Side-chain replacements in a minibinder against a DUF4259 domain-containing protein

The target was the DUF4259 domain-containing protein from Phragmitibacter flavus.

Target sequence: MLIFLQKRRLSRSSVKNMGAWGTRSFENDQAMDWLDGFRDAPSERFITATLSDPCDSADSDPEGAIAAGEVVSYLCGIPPEVPHDELKGLPWISISPFLRRDAARALNRVMNSSWLRSSWEETELLDAWIAEITDLQRRLTKQ

Starting binder sequence: VDVVDFSGMSVDEALRVVRAEAARRYGPPPEPALVLTPAERRAFAKRLERHRERGDQEAALESLVNWELRRR

Backbone model:
């Protein structure tokens, strides 16, 4: 079995194998695919479907859950200090008042116990990724 | 295939190249996945354009091959 042959320390090549080009929330293929899906048919249900199973099943999408959290933060008017250009022109929808809490809970799961976290642990960029998720959680739980 | 220059390719040409490379690396897709849906073609086109804008042809090829594998 060769599935785990590459237990190596990070290079830029290892980050590319994850489908990522950075640690920010939309600097990966899965988050961008999620965002494309949201833009095609914007709805709260699209967001809650992702947040309800952020990392527990074969169908879960932890990078999509991070993207969903960023969209919730954006729709609530709380963008990060350095904006996500990917959200320019995002369709407006009304979202329920509980969605911020649900997003924050999902992100805690992704950050602490997901396979995505385990992937970043194999890199020199874990702390940068944690900082990104922590800033998002702060924005979601603010006020 | 070592290097692919996507900058001048149509969506159809890029699909042929990416699908041939995926087949070379991992074998042909199963029969239910032989034909792309219109939605899949649009998803490919969006991913192709995103990676062309970033200008990294090796990353583009890897992302698009991975897209093909995941849609199967």
């Amino acid at each position: 079995m060769l599935i785990f042959l590459q237990k190596r320390r990070l290079s830029r090549s290892s980050v590319k194998n994850m489908g990522a080009w950075g640690t920010r929330s939309f600097e990966n293929d899965q988050a961008m695919d999620w965002l494309d899906g949201f833009r095609d048919a914007p709805s709260e249900r699209f967001i809650t479907a992702t947040l309800s199973d952020p990392c527990d099943s074969a169908d879960s999408d932890p990078e999509g859950a991070i993207a969903a959290g960023e969209v919730v933060s954006y729709l609530c008017g709380i963008p990060p200090e350095v904006p996500h250009d990917e959200l320019k022109g995002l369709p407006w929808i009304s979202i329920s008042p509980f969605l911020r809490r649900d997003a924050a809970r999902a992100l805690n799961r992704v950050m602490n116990s997901s396979w995505l976290r385990s992937s970043w642990e194999e890199t020199e960029l874990l702390d940068a990724w944690i900082a990104e998720i922590t800033d998002l959680q702060r924005r979601l739980t603010k006020q | 295939v070592d290097v692919v220059d996507f900058s001048g390719m149509s969506v159809d040409e890029a699909l042929r190249v990416v699908r041939a490379e995926a087949a070379r690396r991992y074998g042909p897709p199963p029969e239910p996945a032989l034909v792309l849906t219109p939605a899949e073609r649009r998803a490919f086109a969006k991913r192709l354009e995103r990676h062309r804008e970033r200008g990294d042809q090796e990353a583009a090829l890897e992302s698009l091959v991975n897209w093909e594998l995941r849609r199967r």

All structures and binding effects described here were computed, not measured.

The first round made the replacements S63N+R70Y in the binder's third helix, where S63 hydrogen-bonded to target D29 and R70 to target Q30. Once they were introduced, the design was predicted to become a much weaker binder. No reliable bound structure emerged, so new contacts could not be assigned. The loss of either polar contact may have been responsible, and the starting design was kept.

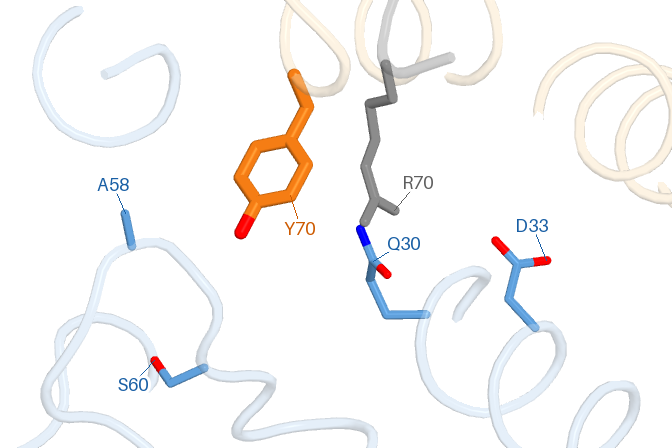
Binder R70Y is shown with target Q30, D33, A58 and S60, with the old side chain gray, the new one orange and target residues blue. Here and below, any dashes link polar atoms that lie close in one sampled model; some don't hold up in repeat predictions, and the text doesn't count them.

Round two tried R54Y+R70Q. Binder R54, in the second helix, lay against target W21, while R70 bonded to target Q30. Given this pair, the expected binding was greatly diminished. The binder could not be placed with confidence. Both replacements removed positive charge, plausibly a handicap against a surface rich in aspartate.

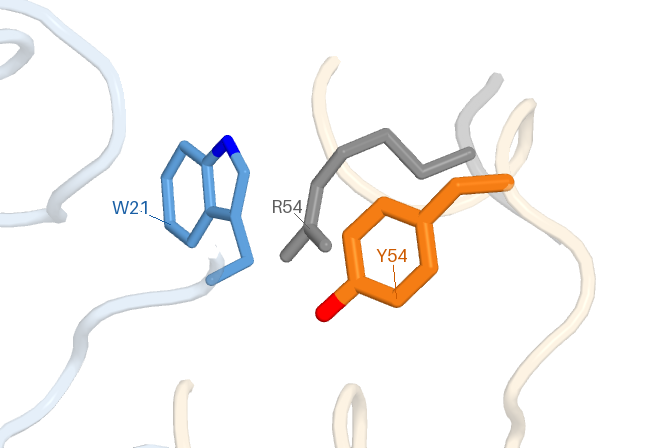
Binder R54Y is shown with target W21, the variant overlaid on the earlier design's pose.

Round three combined R47K+R54Y in the second helix. R47 rested on target D29 and formed salt bridges with target D29 and D33, and R54 touched target W21. With these replacements, predicted binding weakened sharply, and the modelled complex was uncertain. Lysine preserves charge but lacks arginine's broad guanidinium group, which can span neighboring carboxylates. However, R54Y was shared with the previous round and could have caused both losses.

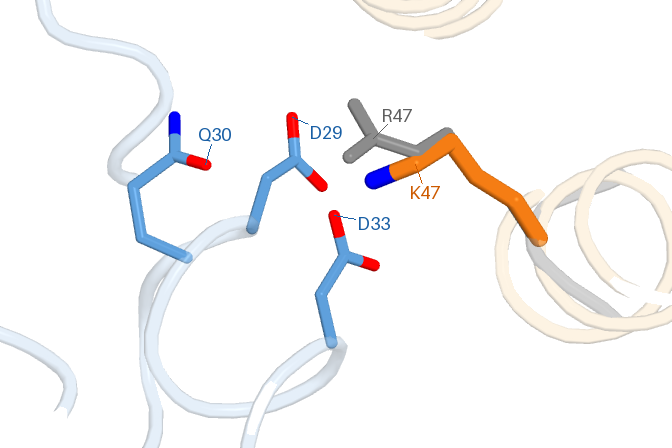
Binder R47K is shown with target D29, Q30 and D33, the variant overlaid on the earlier design's pose.

Round four made R42K+K46R in the second helix. R42 had no lasting target contact, whereas K46 lay against target D36 and formed a salt bridge with target D40. With this exchange, the binder was expected to bind more tightly, and it became the best design so far. The binder shifted on the target, yet R46 kept the same partners and K42 gained none. Arginine may have engaged the aspartates with better geometry, but neither replacement was tested alone.

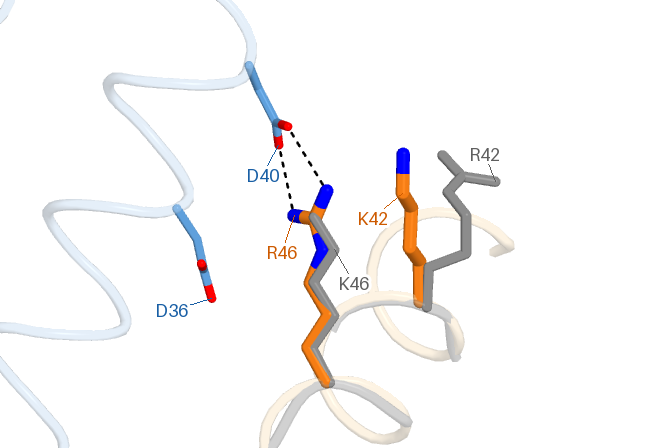
Binder R42K+K46R is shown with target D36 and D40, the old binder overlaid on the new pose.

Round five added L34A+H51R. L34 sat in a binder loop without a steady target partner, and H51, in the second helix, hydrogen-bonded to target D29. Once these were introduced, the design became a much tighter binder in the prediction, and both were carried forward. The binder moved again. R51 formed a salt bridge with target D29, lay against target W21 and hydrogen-bonded to the backbone of target G19. Arginine probably suited this spot because its long side chain ends in a flat, charged group able to meet a carboxylate, an aromatic ring and a backbone carbonyl together. A contribution from L34A could not be excluded.

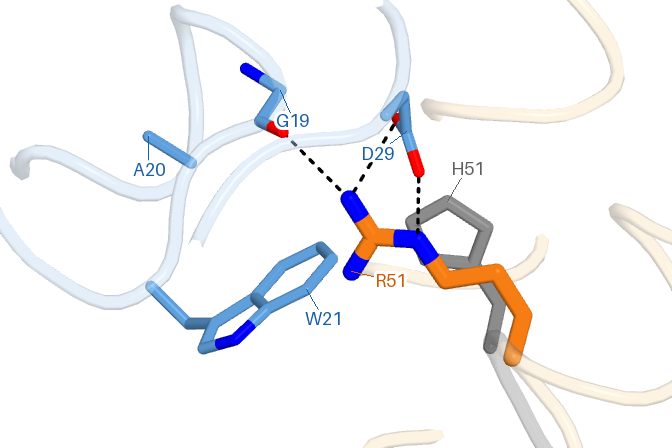
Binder H51R is shown with target G19, A20, W21 and D29.

Round six tried Y26F+R51S. Y26, in the first helix, made no persistent target contact, while R51 engaged target G19, W21 and D29. Given these replacements, computed binding was greatly diminished relative to the best design so far. Neither F26 nor S51 held on to the target. Binder R54 gained a salt bridge with target D29 and binder R70 settled against target Q30, but these did not compensate. Serine was presumably too short, as well as uncharged, to stand in for arginine.

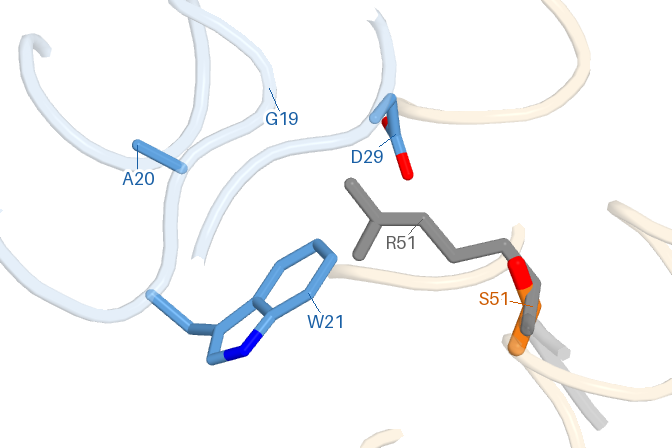
Binder R51S is shown with target G19, A20, W21 and D29.

Round seven made R54I+N66F. R54 lay against target W21, and N66, in the third helix, had no regular partner on the target. With this pair, predicted binding weakened greatly, and no dependable arrangement of the complex was found. Isoleucine cannot offer the attraction between a cation and an aromatic ring that arginine can, although the bulky new phenylalanine might also have interfered.

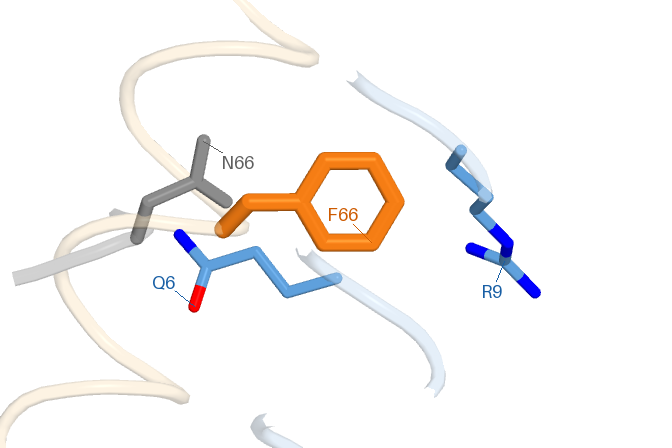
Binder N66F is shown with target Q6 and R9.

Round eight tested K42L+R54Y. In the best design so far, K42 had come to form a salt bridge with target D40, and R54 still touched target W21. With these replacements, the binder was expected to bind far less tightly. L42 lost the bridge, while Y54 remained against the tryptophan. Touching that ring was therefore not sufficient, and the positive charge at one or both positions probably mattered.

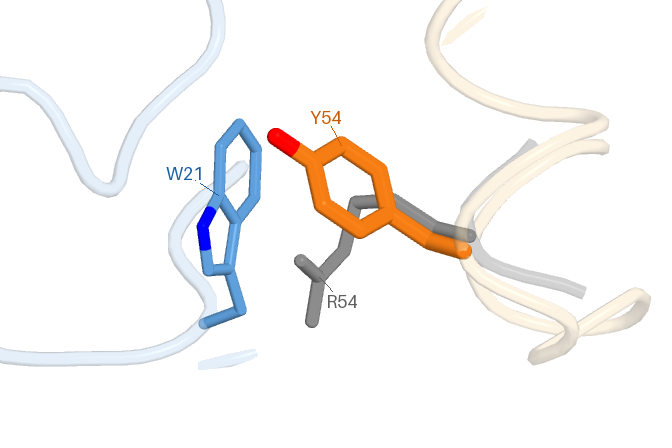
Binder R54Y is shown with target W21.

Round nine introduced D56Q+S63T. D56, in the loop between the second and third helices, formed a salt bridge with target K16, and S63 hydrogen-bonded to target D29. Once both were changed, the design was predicted to be a far weaker binder, with no trustworthy placement on the target. Glutamine lacks the negative charge that complemented the lysine, and threonine's extra methyl group may have disturbed the hydrogen bond. Either could explain the result.

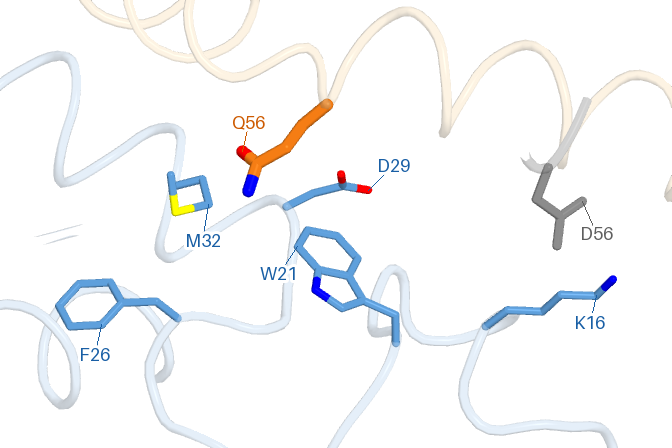
Binder D56Q is shown with target K16, W21, F26, D29 and M32, the variant overlaid on the earlier design's pose.

Round ten made P32E+A39R, in a binder loop and the second helix respectively. Neither original residue touched the target consistently. Given these replacements, the expected binding was improved, and the variant became the best design so far. E32 and R39 made no lasting target contacts either, although binder R70 now rested against target Q30. The effect may have been indirect, since contacts at the replaced positions did not explain it.

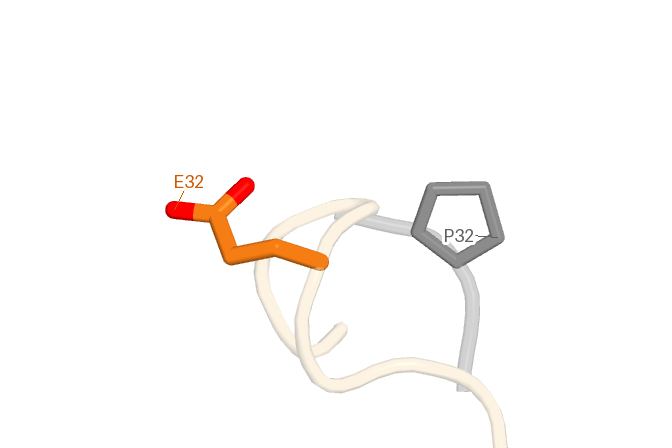
Binder P32E is shown with the old binder overlaid on the new pose and no target residue near enough to draw.

Round eleven tried R50K+R70H. R50, in the second helix, lay against target M32 and formed salt bridges with target D33 and D36, while R70 touched target Q30. With this pair, modelled binding weakened severely, and the binder's position was unresolved. Lysine may have been unable to span the aspartates despite keeping the charge, and the shorter, mostly neutral histidine may have added to the loss.

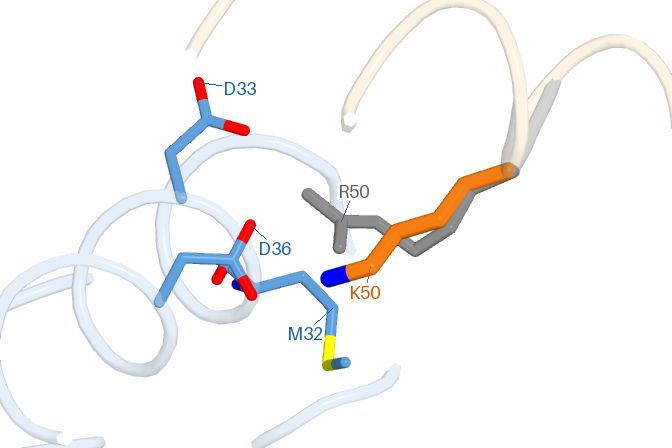
Binder R50K is shown with target M32, D33 and D36, the variant overlaid on the earlier design's pose.

Round twelve changed neighbors in the second helix with R46L+R47K. R46 contacted target D36 and D40, and R47 bridged target D29 and D33 and by now also hydrogen-bonded to target Q30. With these replacements, the binder was expected to bind much less tightly. The predicted complex was too uncertain to interpret. Leucine cannot form a salt bridge, and lysine probably could not reproduce arginine's branching hydrogen bonds.

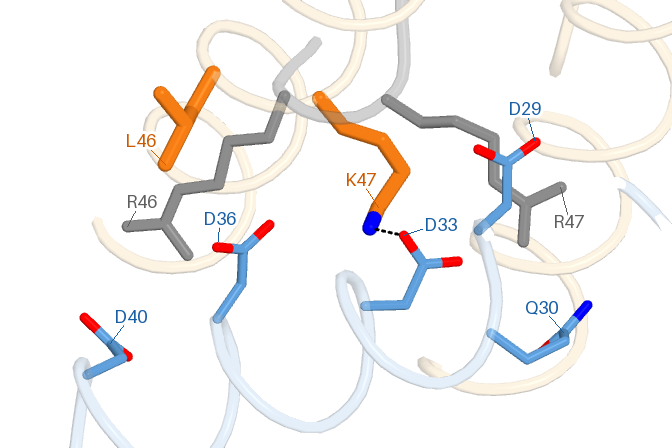
Binder R46L+R47K is shown with target D29, Q30, D33, D36 and D40.

Round thirteen made R46K+R51L, where R46 met target D36 and D40 and R51 met target G19, W21 and D29. Once these were introduced, the design became a much weaker binder in the prediction. K46 preserved its position's contacts, but L51 only grazed target D29. The salt bridge from binder D56 to target K16 disappeared, while binder R70 gained one with target E63. The contacts pointed to position 51 as the likelier cause, since leucine offers neither charge nor side-chain hydrogen bonds.

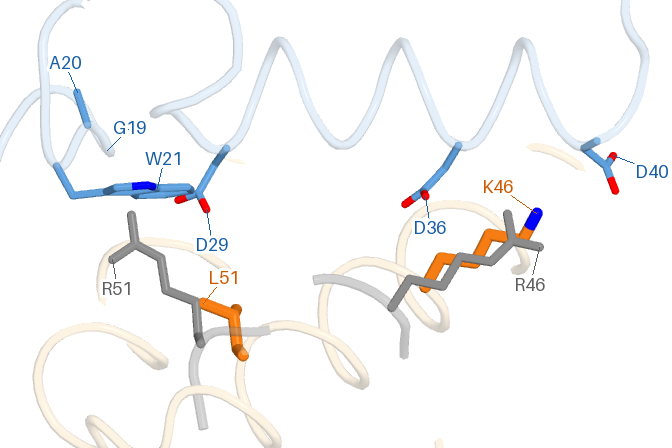
Binder R46K+R51L is shown with target G19, A20, W21, D29, D36 and D40.

Round fourteen tested A33S+E68L, in a binder loop and the third helix. Neither original residue had a stable target contact. Given this pair, computed binding was greatly diminished. The new residues found no steady partners either, but the binder shifted. R51 lost its contacts with target G19 and W21, and S63 lost its hydrogen bond to target D29. These losses could account for the outcome, although why the binder moved was unclear.

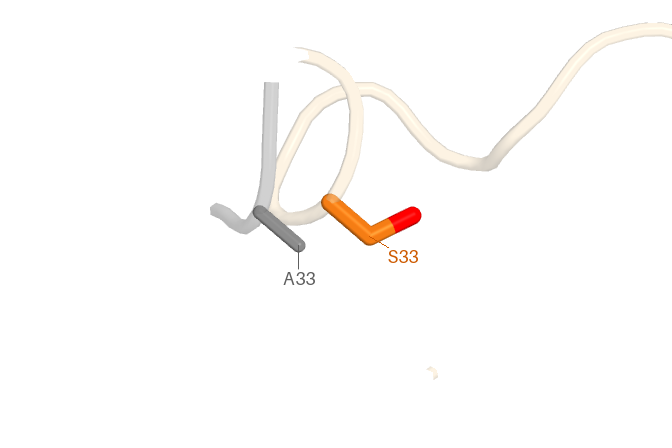
Binder A33S is shown with no target residue near enough to draw.

Round fifteen introduced R47E+D56E. R47 engaged target D29, Q30 and D33, and D56 paired with target K16. With these replacements, predicted binding weakened sharply, and no credible bound structure was obtained. Glutamate at position 47 would face aspartates, making charge repulsion a likely cause. The milder lengthening of D56 could not be judged separately.

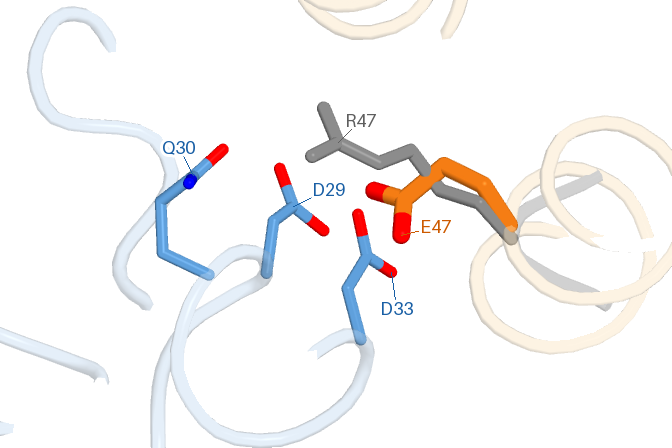
Binder R47E is shown with target D29, Q30 and D33, the variant overlaid on the earlier design's pose.

Round sixteen tried K42L+R50F. K42 paired with target D40, while R50 touched target M32 and bridged target D33 and D36. With this pair, the binder was expected to bind far less tightly, and it could not be reliably positioned. Phenylalanine might suit the methionine, but both new side chains were nonpolar and would probably leave the aspartates short of charged partners.

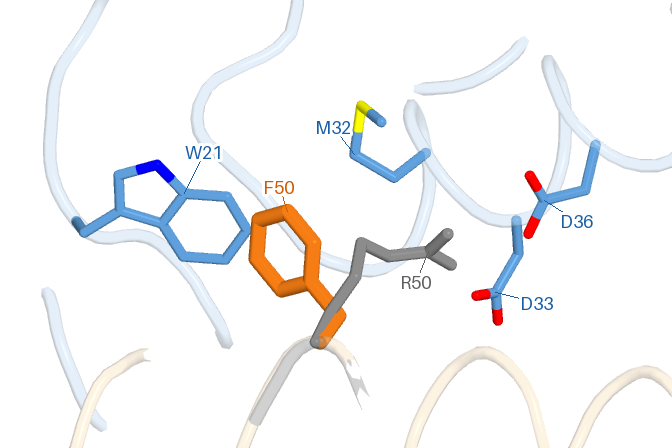
Binder R50F is shown with target W21, M32, D33 and D36, the variant overlaid on the earlier design's pose.

Round seventeen restored two starting residues with K42R+R51H. K42 had bridged to target D40, and R51 had engaged target G19, W21 and D29. Once these were introduced, the design was predicted to become a much weaker binder. The binder shifted, R42 had no steady partner, and R47 lost its hydrogen bond to target Q30. H51 touched target W21 and hydrogen-bonded to target D29, but lacked the salt bridge and the backbone bond. This again suggested that position 51 needed arginine's reach and charge, though K42R may have shared the blame.

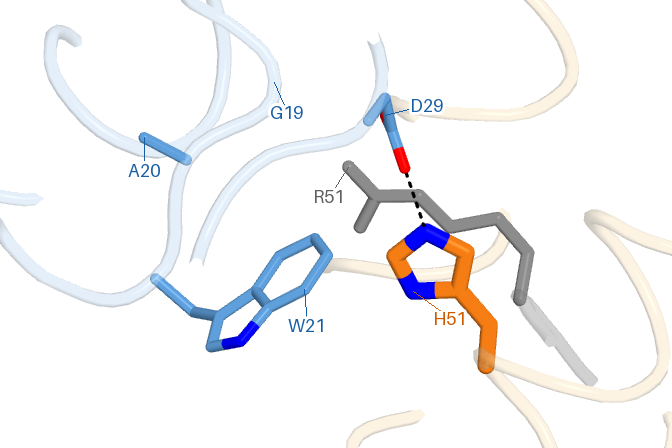
Binder R51H is shown with target G19, A20, W21 and D29.

The best design overall came from round ten and carried P32E+L34A+A39R+R42K+K46R+H51R. It was predicted to bind far more tightly than the starting design, and its interface was modelled with confidence.

Final binder sequence: VDVVDFSGMSVDEALRVVRAEAARRYGPPPEEAAVLTPRERKAFARRLERRRERGDQEAALESLVNWELRRR

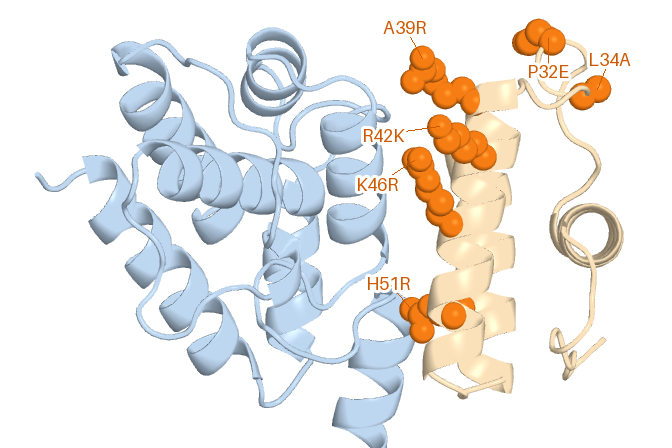
The whole final complex is shown with the target pale blue, the binder pale orange and side chains that differ from the start as orange spheres.

Against this target, the predictions favored a positively charged second helix laid along target D29, D33, D36 and D40. Binder K42 and R46 paired with target D40, R47 with target D29 and D33, and R50 with target D33 and D36 while also covering target M32. The best-supported preference was for arginine at binder position 51, where it joined target D29, W21 and the backbone of G19. Designs with histidine, serine or leucine there all fared much worse in the predictions. Around this core, the favored design kept R54 against target W21, the acidic D56 opposite target K16, the small hydroxyl side chain of S63 at target D29, and R70 against target Q30.

Because replacements always came in pairs, these individual preferences remain inferences, and even positions without target contacts could move predicted binding in either direction. On that evidence, the predictions favored keeping arginine rather than lysine at binder positions 47 and 50, retaining the surrounding polar contacts, and avoiding neutral or acidic side chains where the binder's basic residues faced the target's aspartates and W21.